# Shaping a nanobody against a fungal GH16 protein

The target is a GH16 domain-containing protein from Hypocreomycetidae: MYPSKTLAVTALAFGLSTAAATPNLLKRSPPAEEINGTYVVDRQAEFANHVSWNFQSGQLPNWLWPSNYAVGDNSRVFVPENAILRDGYLDLLVNGGQTARPYRSAEIVTVANNIKYASVRTVAILTEPAGVCNGMFFYQSNSQETDIEWLSDASSGSNRGTRWLWLTNQDTNGDGSTHNTVHPPANPTVQEHEYRLDWTEGLVRWFVDGVQVWETTQDVPTAAGPWVWNNWSNGDPQWSVGPPAVDAIFRIRSIEMYYNTA

The binder starts as this nanobody: QVQLVESGGGLVQAGGSLRLSCGASGTTGLFYIMGWYRQASGKQRELVASIVLAGYTNYADSVKGRFTISRDNAKNTVYLQMNSLKPEDTAVYYCKAMLLTTEGPEDYWGQGTQVTVSS

Structure prediction before any mutation:
């Protein structure tokens, strides 16, 4: 009944889930077609610039900056030491067991600060411990922003018992934000998934694992600015809740950007 | 080349108000941090107020409640609203901005604008 060690190892490898062997074409967006120095996404959108980084390198690229500032309401502070290169990831940490604001959190931002239109692909593992928000977004101002956000606390007043993936264009004209919620992909806090945001003139489209999950023409940003990745807590029972009881980590494997500049 | 140009300085009576502006040229991108420093005659240059891209503000204790920093990211401009001015606010006011580059952060300074508060 005991298979040989060679056959048992081979059979055990085949007996394990094949999720890690899933082809990129089934779980990832295709790369843009490169035509004479121009990058074409989905045969519709053209971009002049392309950057890509895999954190298996163990390095932060010179086009990303670890933030060092508190946000305006002093709910949280982004500290460079919480953007941690380890285990082939960029780990964005929110420390567990914090007792006072501002809550120590993590953010990286592009050195490029005049991005206007982009297709941005983040391969990541979302945070499991309750009490944080993971963000992948364009930001110029509070009225010029488009987001993918994960709220890890199901008890958040916004989540209402389900940990949603939040897709948002922030309010541009004082009449409220445009947003939707979708279910996260399977095992979002255990497995890597691709989160993609395509912003073109008058349109935002969101994709998970290469599949479009929403689009809108409302509150679409028209300004130029940087791209941002963060993990934070603000203690707000309507949003992140927290702070988390244990270290809460948003793990980024890779970032790929096709973009234009203003 | 990046240039910062201050405006809005001048002479004002104690208790009055001024609004400083600092506009940037030579870049199309947003500064990561913008701020105001001042230097009174015979003193070291000191931070008055700063504002980061995401809106966090920092103020010197001597100006809290009287001065308000703001930024207009569309115009890449920073403002300092100065209310309830005192003679000790008399100084040259300098705009400072930090731009992120692939070679690291770079600081830029304006040439300064004089603020004089008479008693």
């Amino acid at each position: 009944m005991y298979p040989s060690k060679t056959l048992a190892v081979t059979a055990l490898a085949f007996g394990l889930s094949t999720a890690a062997a899933t082809p990129n074409l089934l779980k990832r967006s295709p790369p843009a077609e490169e035509i004479n120095g121009t990058y074409v996404v989905d045969r519709q959108a053209e971009f002049a610039n392309h950057v890509s980084w895999n954190f298996q390198s163990g390095q932060l690229p010179n086009w990303l900056w670890p933030s060092n500032y508190a946000v305006g309401d002093n709910s949280r502070v982004f500290v460079p030491e919480n953007a941690i290169l380890r285990d082939g990831y960029l780990d964005l940490l929110v420390n567990g067991g914090q007792t006072a604001r501002p809550y120590r959190s993590a953010e990286i931002v592009t050195v490029a600060n005049n991005i206007k239109y982009a297709s941005v692909r983040t391969v990541a593992i979302l945070t499991e411990p309750a009490g944080v928000c993971n963000g992948m977004f364009f930001y110029q101002s509070n009225s010029q922003e488009t987001d993918i956000e994960w709220l890890s606390d199901a008890s958040s007043g916004s989540n209402r018992g389900t940990r949603w993936l939040w897709l948002t264009n922030q309010d541009t004209n004082g009449d409220g934000s445009t947003h939707n919620t979708v279910h996260p992909p399977a095992n979002p806090t255990v497995q890597e998934h691709e989160y993609r945001l395509d912003w073109t003139e008058g349109l935002v489209r969101w994709f998970v694992d290469g599949v479009q999950v929403w689009e809108t023409t409302q509150d679409v940003p028209t300004a130029a600015g940087p791209w941002v990745w963060n993990n934070w807590s603000n203690g707000d029972p309507q949003w992140s809740v927290g702070p988390p009881a244990v270290d809460a980590i948003f793990r980024i494997r890779s970032i790929e950007m096709y973009y234009n500049t203003a | 080349q990046v240039q910062l140009v201050e405006s809005g300085g001048g002479l004002v009576q104690a208790g009055g108000s001024l609004r400083l502006s600092c506009g940037a040229s030579g870049t199309t991108g947003l500064f990561y941090i913008m701020g105001w420093y001042r230097q009174a005659s015979g003193k070291q240059r000191e931070l008055v107020a700063s504002i980061v891209l995401a809106g966090y503000t920092n103020y010197a204790d001597s100006v809290k409640g009287r001065f308000t920093i703001s930024r207009d990211n569309a115009k890449n401009t920073v403002y300092l609203q100065m209310n309830s001015l005192k003679p000790e606010d008399t100084a040259v006011y300098y705009c400072k901005a930090m731009l992120l580059t692939t070679e690291g952060p770079e600081d830029y300074w304006g040439q300064g604008t004089q603020v004089t508060v008479s008693s």

Numbering runs sequentially along each chain, without an antibody scheme. All structures and outcomes are computed rather than measured, with each mutation's effect judged by comparing predicted interfaces.

In CDR1, Leu30 pairs its backbone with the target's Asn113, while Tyr32 meets the target's Asn68 and Tyr69. CDR2 spans target residues Tyr69 to Gly72 and reaches Pro226. CDR3 rests on the target's Asn62, Trp65 and Val111. Each variant is built from, and compared with, the best design so far, called the parent sequence.

## The loops along target residues 62–72

Problem: What does L30N+Y56W, in CDR1 and CDR2, do?

Solution: It ranks far worse, with no reliable pose. The parent's Tyr56 lies along target residues Ala70 to Gly72, and Leu30 against the target's Gln140. Tryptophan may be too bulky or asparagine too polar.

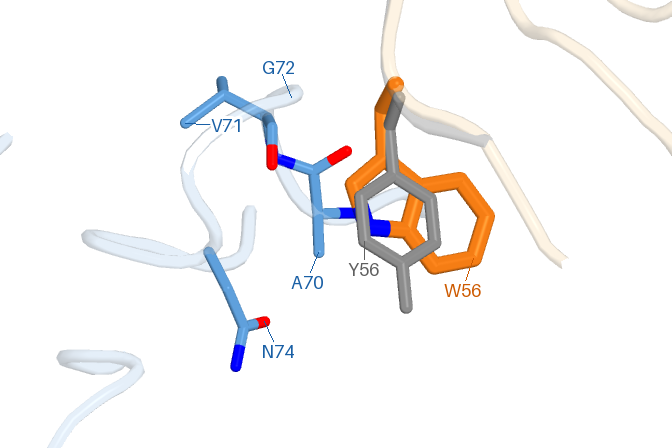
Y56W overlaid on the parent's pose near target Ala70, Val71 and Gly72, with the old side chain gray, the new one orange and the target blue. Dashes in these pictures mark polar contacts in a single prediction; a bond that most other predictions lack is treated as absent in the text.

Problem: How does Y32D+Y56K+P105G, spanning all three loops, fare?

Solution: Computed binding drops sharply, and placement becomes uncertain. The binder loses rings that rested on the target's Tyr69, Val71 and Trp65, which charged side chains and glycine probably cannot replace.

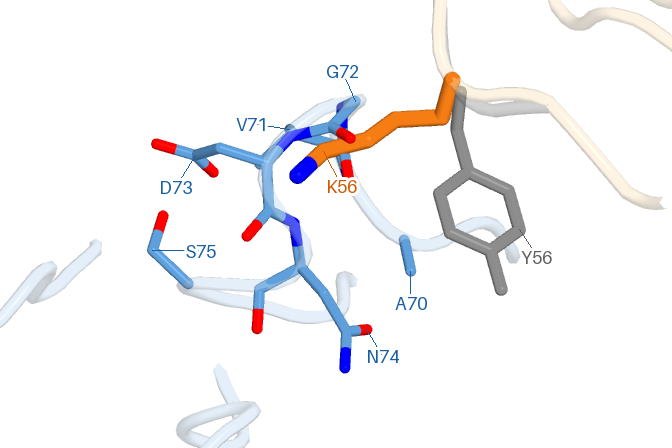
Y56K overlaid on the parent's pose beside target Ala70 to Ser75.

Problem: What about T101R+P105K in CDR3?

Solution: This variant ranks much worse and finds no convincing pose. The binder's Thr101 only grazed the target's Val111, while Pro105 leaned on its Trp65. Two long, positive side chains may suit this greasy surface poorly.

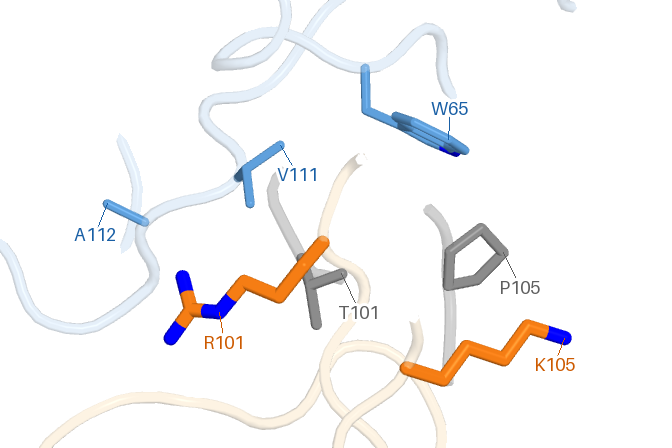
T101R+P105K with target Trp65, Val111 and Ala112.

Problem: What follows from L53F+T102L, in CDR2 and CDR3?

Solution: Computed binding rises sharply, making this the parent sequence. Where Leu53 met only the target's Pro226, Phe53 also reaches its Tyr69, Val109 and Tyr139. Leu102 keeps threonine's contact with target Asn62 and adds Trp63. Either could help by burying more nonpolar surface.

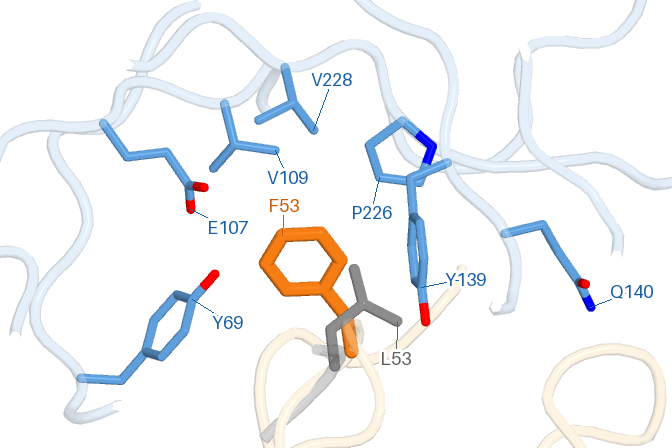
L53F among target Tyr69, Val109, Tyr139 and Pro226.

Problem: How does G29P+T101Y, in CDR1 and CDR3, compare?

Solution: It ranks worse. Both positions only skim the target, before and after. However, the binder's Thr28, Leu30 and Tyr32 lose hydrogen bonds to target Asn114, Asn113 and Asn68, suggesting that rigid proline may distort CDR1.

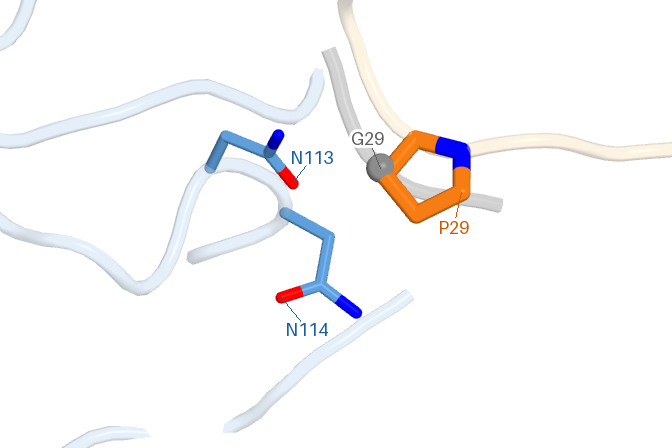
G29P beside target Asn113 and Asn114.

## CDR2 and the surface around target Tyr69 and Tyr139

Problem: What happens with V52T+A54L+M98Q, two mutations in CDR2 and one in CDR3?

Solution: Computed binding goes up, and all three carry forward. Ala54 scarcely reached the target's Tyr139, whereas Leu54 packs against it and hydrogen-bonds to it through the backbone. Thr52 keeps valine's contact with target Tyr69, and position 98 still has no lasting contact. The binder's Tyr56 also gains a hydrogen bond to target Arg76. Leucine is a plausible contributor, though it is not tested alone.

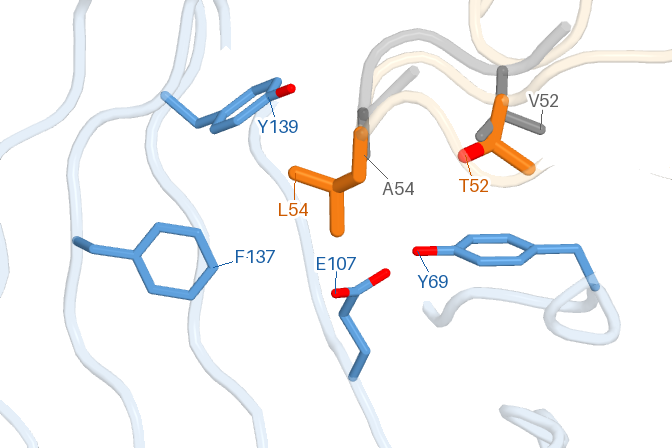
A54L and V52T near target Tyr69, Phe137 and Tyr139.

Problem: Where does T52Y+T57Y+P105W, in CDR2 and CDR3, rank?

Solution: It ranks worse. Tyr52 and Trp105 keep their predecessors' target partners, Tyr69 and Trp65, but Tyr57 loses threonine's backbone bond to target Gly72. The pose shifts, and the binder's Tyr32 lets go of target Trp65, Ser67 and Asn68. New bonds from the binder's Thr28 apparently do not compensate.

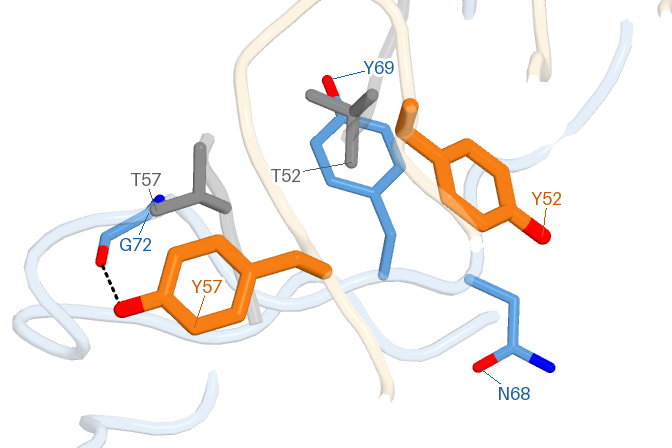
T52Y and T57Y with target Asn68, Tyr69 and Gly72.

Problem: What is the effect of L54Y+L100F, in CDR2 and CDR3?

Solution: Computed binding falls steeply. Tyr54 gains the target's Tyr69 and Glu107 but loses leucine's backbone bond to Tyr139. Phe100, like leucine, sits on target Trp65 and Val111. The binder's Tyr32 and Tyr56 each lose a contact, so the added bulk may unsettle neighbours.

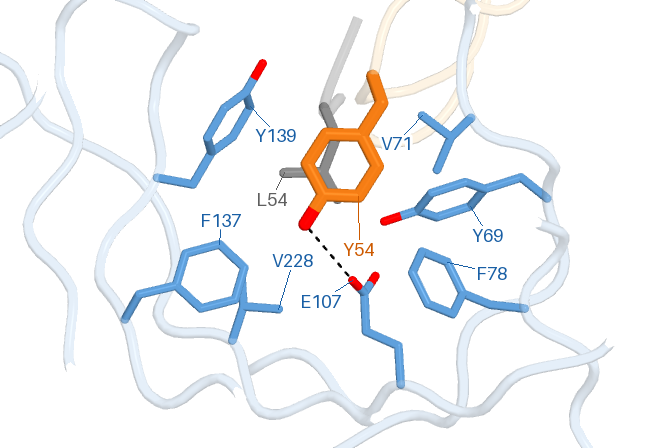
L54Y among target Tyr69, Glu107, Phe137 and Tyr139.

Problem: And L54F+L102Q+P105W, in the same loops?

Solution: The ranking is far worse, with no trustworthy pose. The parent's Leu54 lay on target Tyr139, Leu102 on Asn62, Trp63 and Val111, and Pro105 on Trp65. Larger rings, polar glutamine or both could be responsible.

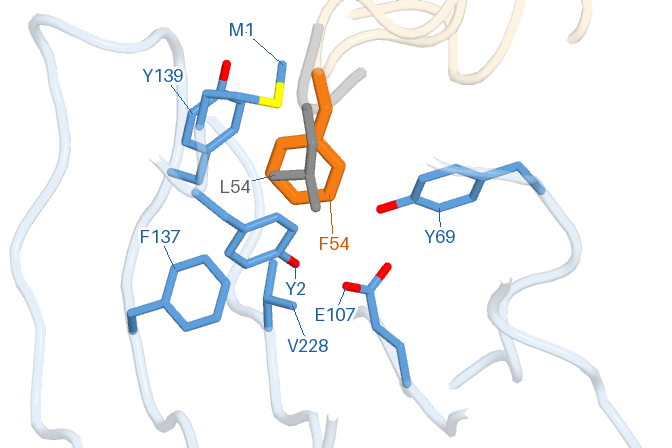
L54F near target Tyr69, Phe137 and Tyr139.

## CDR1 and its neighbours across the interface

Problem: What does I33F+T101F, in CDR1 and CDR3, bring?

Solution: It ranks much worse. Phe33 loses isoleucine's faint contact with target Asn68 and Tyr69, and Phe101, like threonine, only brushes target Val111. These small contact changes do not explain the drop.

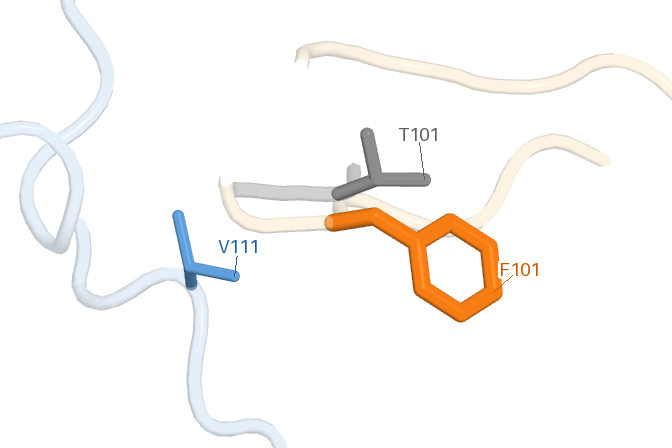
T101F beside target Val111.

Problem: How does G29F+L54F, in CDR1 and CDR2, turn out?

Solution: Computed binding goes down substantially. Phe29 presses on the target's Asn113 and Asn114, where glycine had little contact. Phe54 retains target Tyr139 and adds Tyr69, Phe137 and Val228. Meanwhile, the binder's Leu30 loses target Pro226 and Phe53 loses Val228. The new rings may displace useful packing.

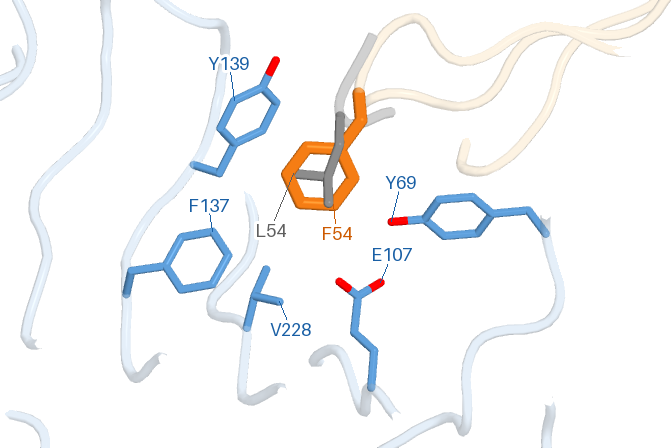
L54F with target Tyr69, Phe137, Tyr139 and Val228.

Problem: What about L30F+L54Q+Y56F, again in CDR1 and CDR2?

Solution: This variant ranks worse. Phe30 loses the backbone pairing with target Val111 that Leu30 makes in this parent, bonding to Asn113 instead. Gln54 adds hydrogen bonds to target Tyr69 and Glu107, while Phe56 lacks the hydroxyl to bond with target Arg76. The new polar contacts may not repay those losses.

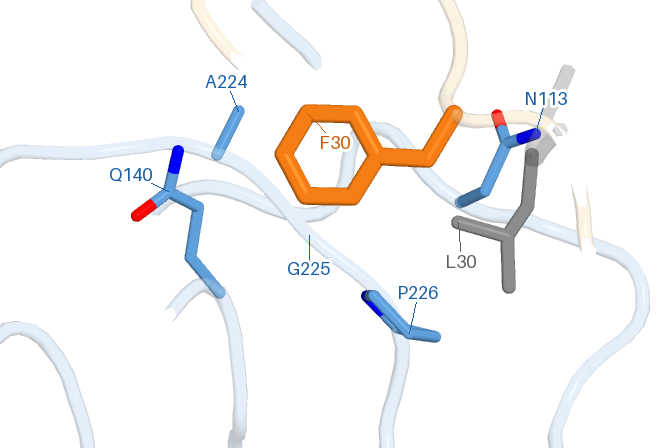
L30F near target Asn113, Gln140 and Pro226, with the parent overlaid on the new pose.

Problem: How does L30V+I33L+L102M, in CDR1 and CDR3, compare?

Solution: It ranks far better and becomes the parent sequence. Val30 moves its backbone pairing from target Val111 to Asn113 and nestles against Gln140 and Pro226. Leu33 has no lasting contact, and Met102 keeps only target Asn62. The binder's Thr28 and Tyr32 gain hydrogen bonds to target Asn114 and Trp65, respectively. Compact valine may seat CDR1 better, although no single mutation can take the credit.

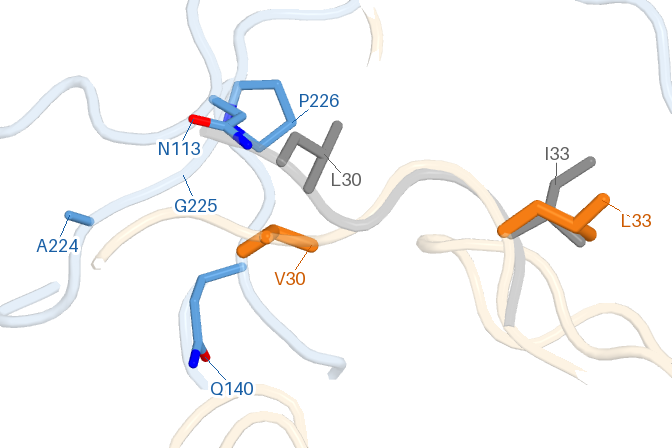
L30V and I33L with target Asn113, Gln140 and Pro226, the parent overlaid on the new pose.

## CDR3 near target Asn62

Problem: What comes of M102T+G104Q in CDR3?

Solution: Computed binding plunges, leaving no dependable pose. The parent's Met102 rested on target Asn62, and Gly104 grazed target Trp65. Threonine allowed a pose in the starting design, so glutamine may be crowding or stiffening the loop.

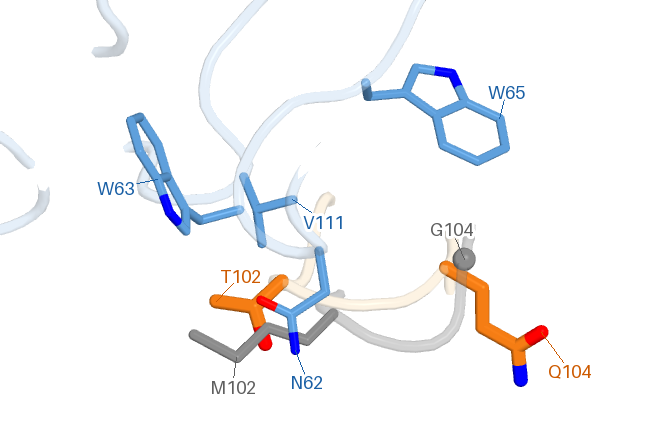
M102T+G104Q overlaid on the parent's pose near target Asn62, Trp63 and Trp65.

## Where CDR1 and CDR2 meet the target

Problem: What does Y32V+F53D+N58Y, in CDR1 and CDR2, do?

Solution: It ranks far worse and cannot be placed confidently. The parent's Tyr32 covered target Trp65, Tyr69 and Val109, and Asn58 touched Ala70 and Val71. Phe53 occupied the target's nonpolar Val109, Pro226 and Val228 patch, where burying aspartate would probably be costly.

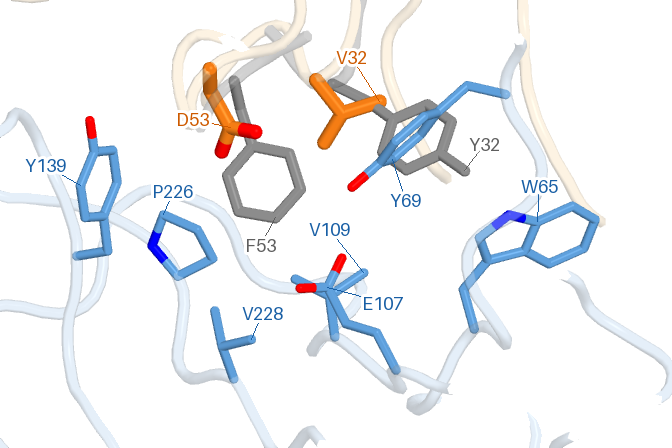
Y32V and F53D overlaid on the parent's pose among target Trp65, Tyr69, Val109 and Pro226.

Problem: How does Y32M+Y56M+T57I, in those same loops, fare?

Solution: Computed binding goes down heavily. Of tyrosine's target partners, Met32 keeps only Val109. Met56 touches just target Ala70 and Val71, losing the Arg76 bond, and Ile57 loses the backbone bond to target Gly72. Methionine seems unable to replace tyrosine's flat ring and hydroxyl.

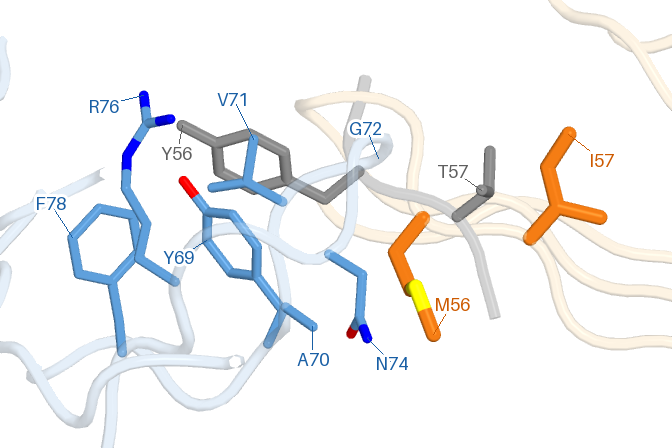
Y56M and T57I along target Tyr69, Val71, Gly72 and Arg76.

Problem: What happens with V30T+S50I+N58D, in CDR1 and CDR2?

Solution: The variant ranks much worse. Thr30 keeps valine's backbone bonds to target Asn113 but loses its packing on Gln140 and Pro226. Ile50 and Asp58 both lose touch with target Ala70, and the binder's Thr28 and Tyr32 each shed a hydrogen bond. Threonine resembles valine in shape, so its polarity may contribute.

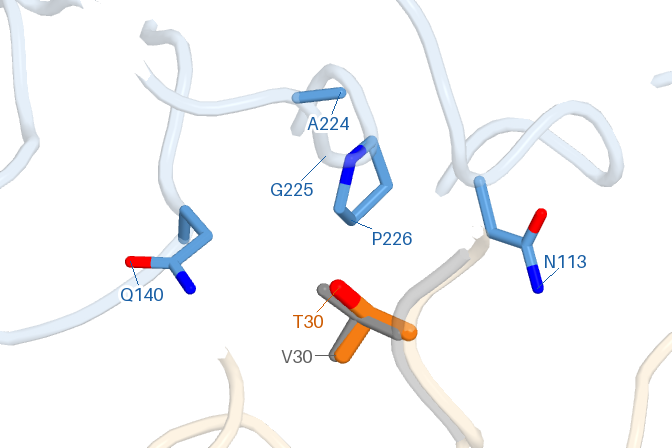
V30T beside target Asn113, Gln140 and Pro226.

## What this target wants

The best design carries L30V+I33L+V52T+L53F+A54L+M98Q+T102M and ranks far better than the start, with a confidently predicted interface: QVQLVESGGGLVQAGGSLRLSCGASGTTGVFYLMGWYRQASGKQRELVASITFLGYTNYADSVKGRFTISRDNAKNTVYLQMNSLKPEDTAVYYCKAQLLTMEGPEDYWGQGTQVTVSS

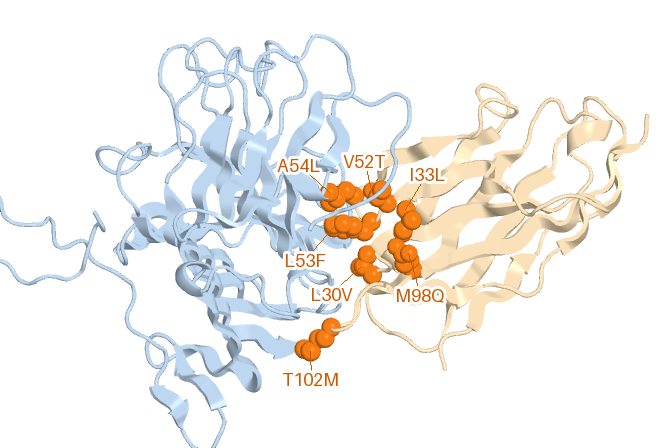
The final complex, with the target pale blue, the binder pale orange and side chains that differ from the start as orange spheres.

Because mutations come in groups, preferences at single positions are inferences. In CDR1, the predictions favor compact, nonpolar Val30, its backbone paired with target Asn113. They also favor Tyr32, whose ring and hydrogen bonds engage the target around Trp65 and Tyr69.

In CDR2, they favor aromatic Phe53 on the target's Val109, Pro226 and Val228, and mid-sized Leu54 on its Tyr139. Tyr56 supplies a ring and a bond to target Arg76, while Thr57 holds the backbone of target Gly72. In CDR3, nonpolar Leu100, Met102 and Pro105 suit the surface around target Asn62, Trp65 and Val111.

The predictions argue against replacing either of those binder tyrosines, adding charge over nonpolar patches, substituting the binder's Gly29 or Gly104, and placing large rings at binder positions 54, 101 or 105. Extra contacts are a poor guide when neighbouring residues lose theirs.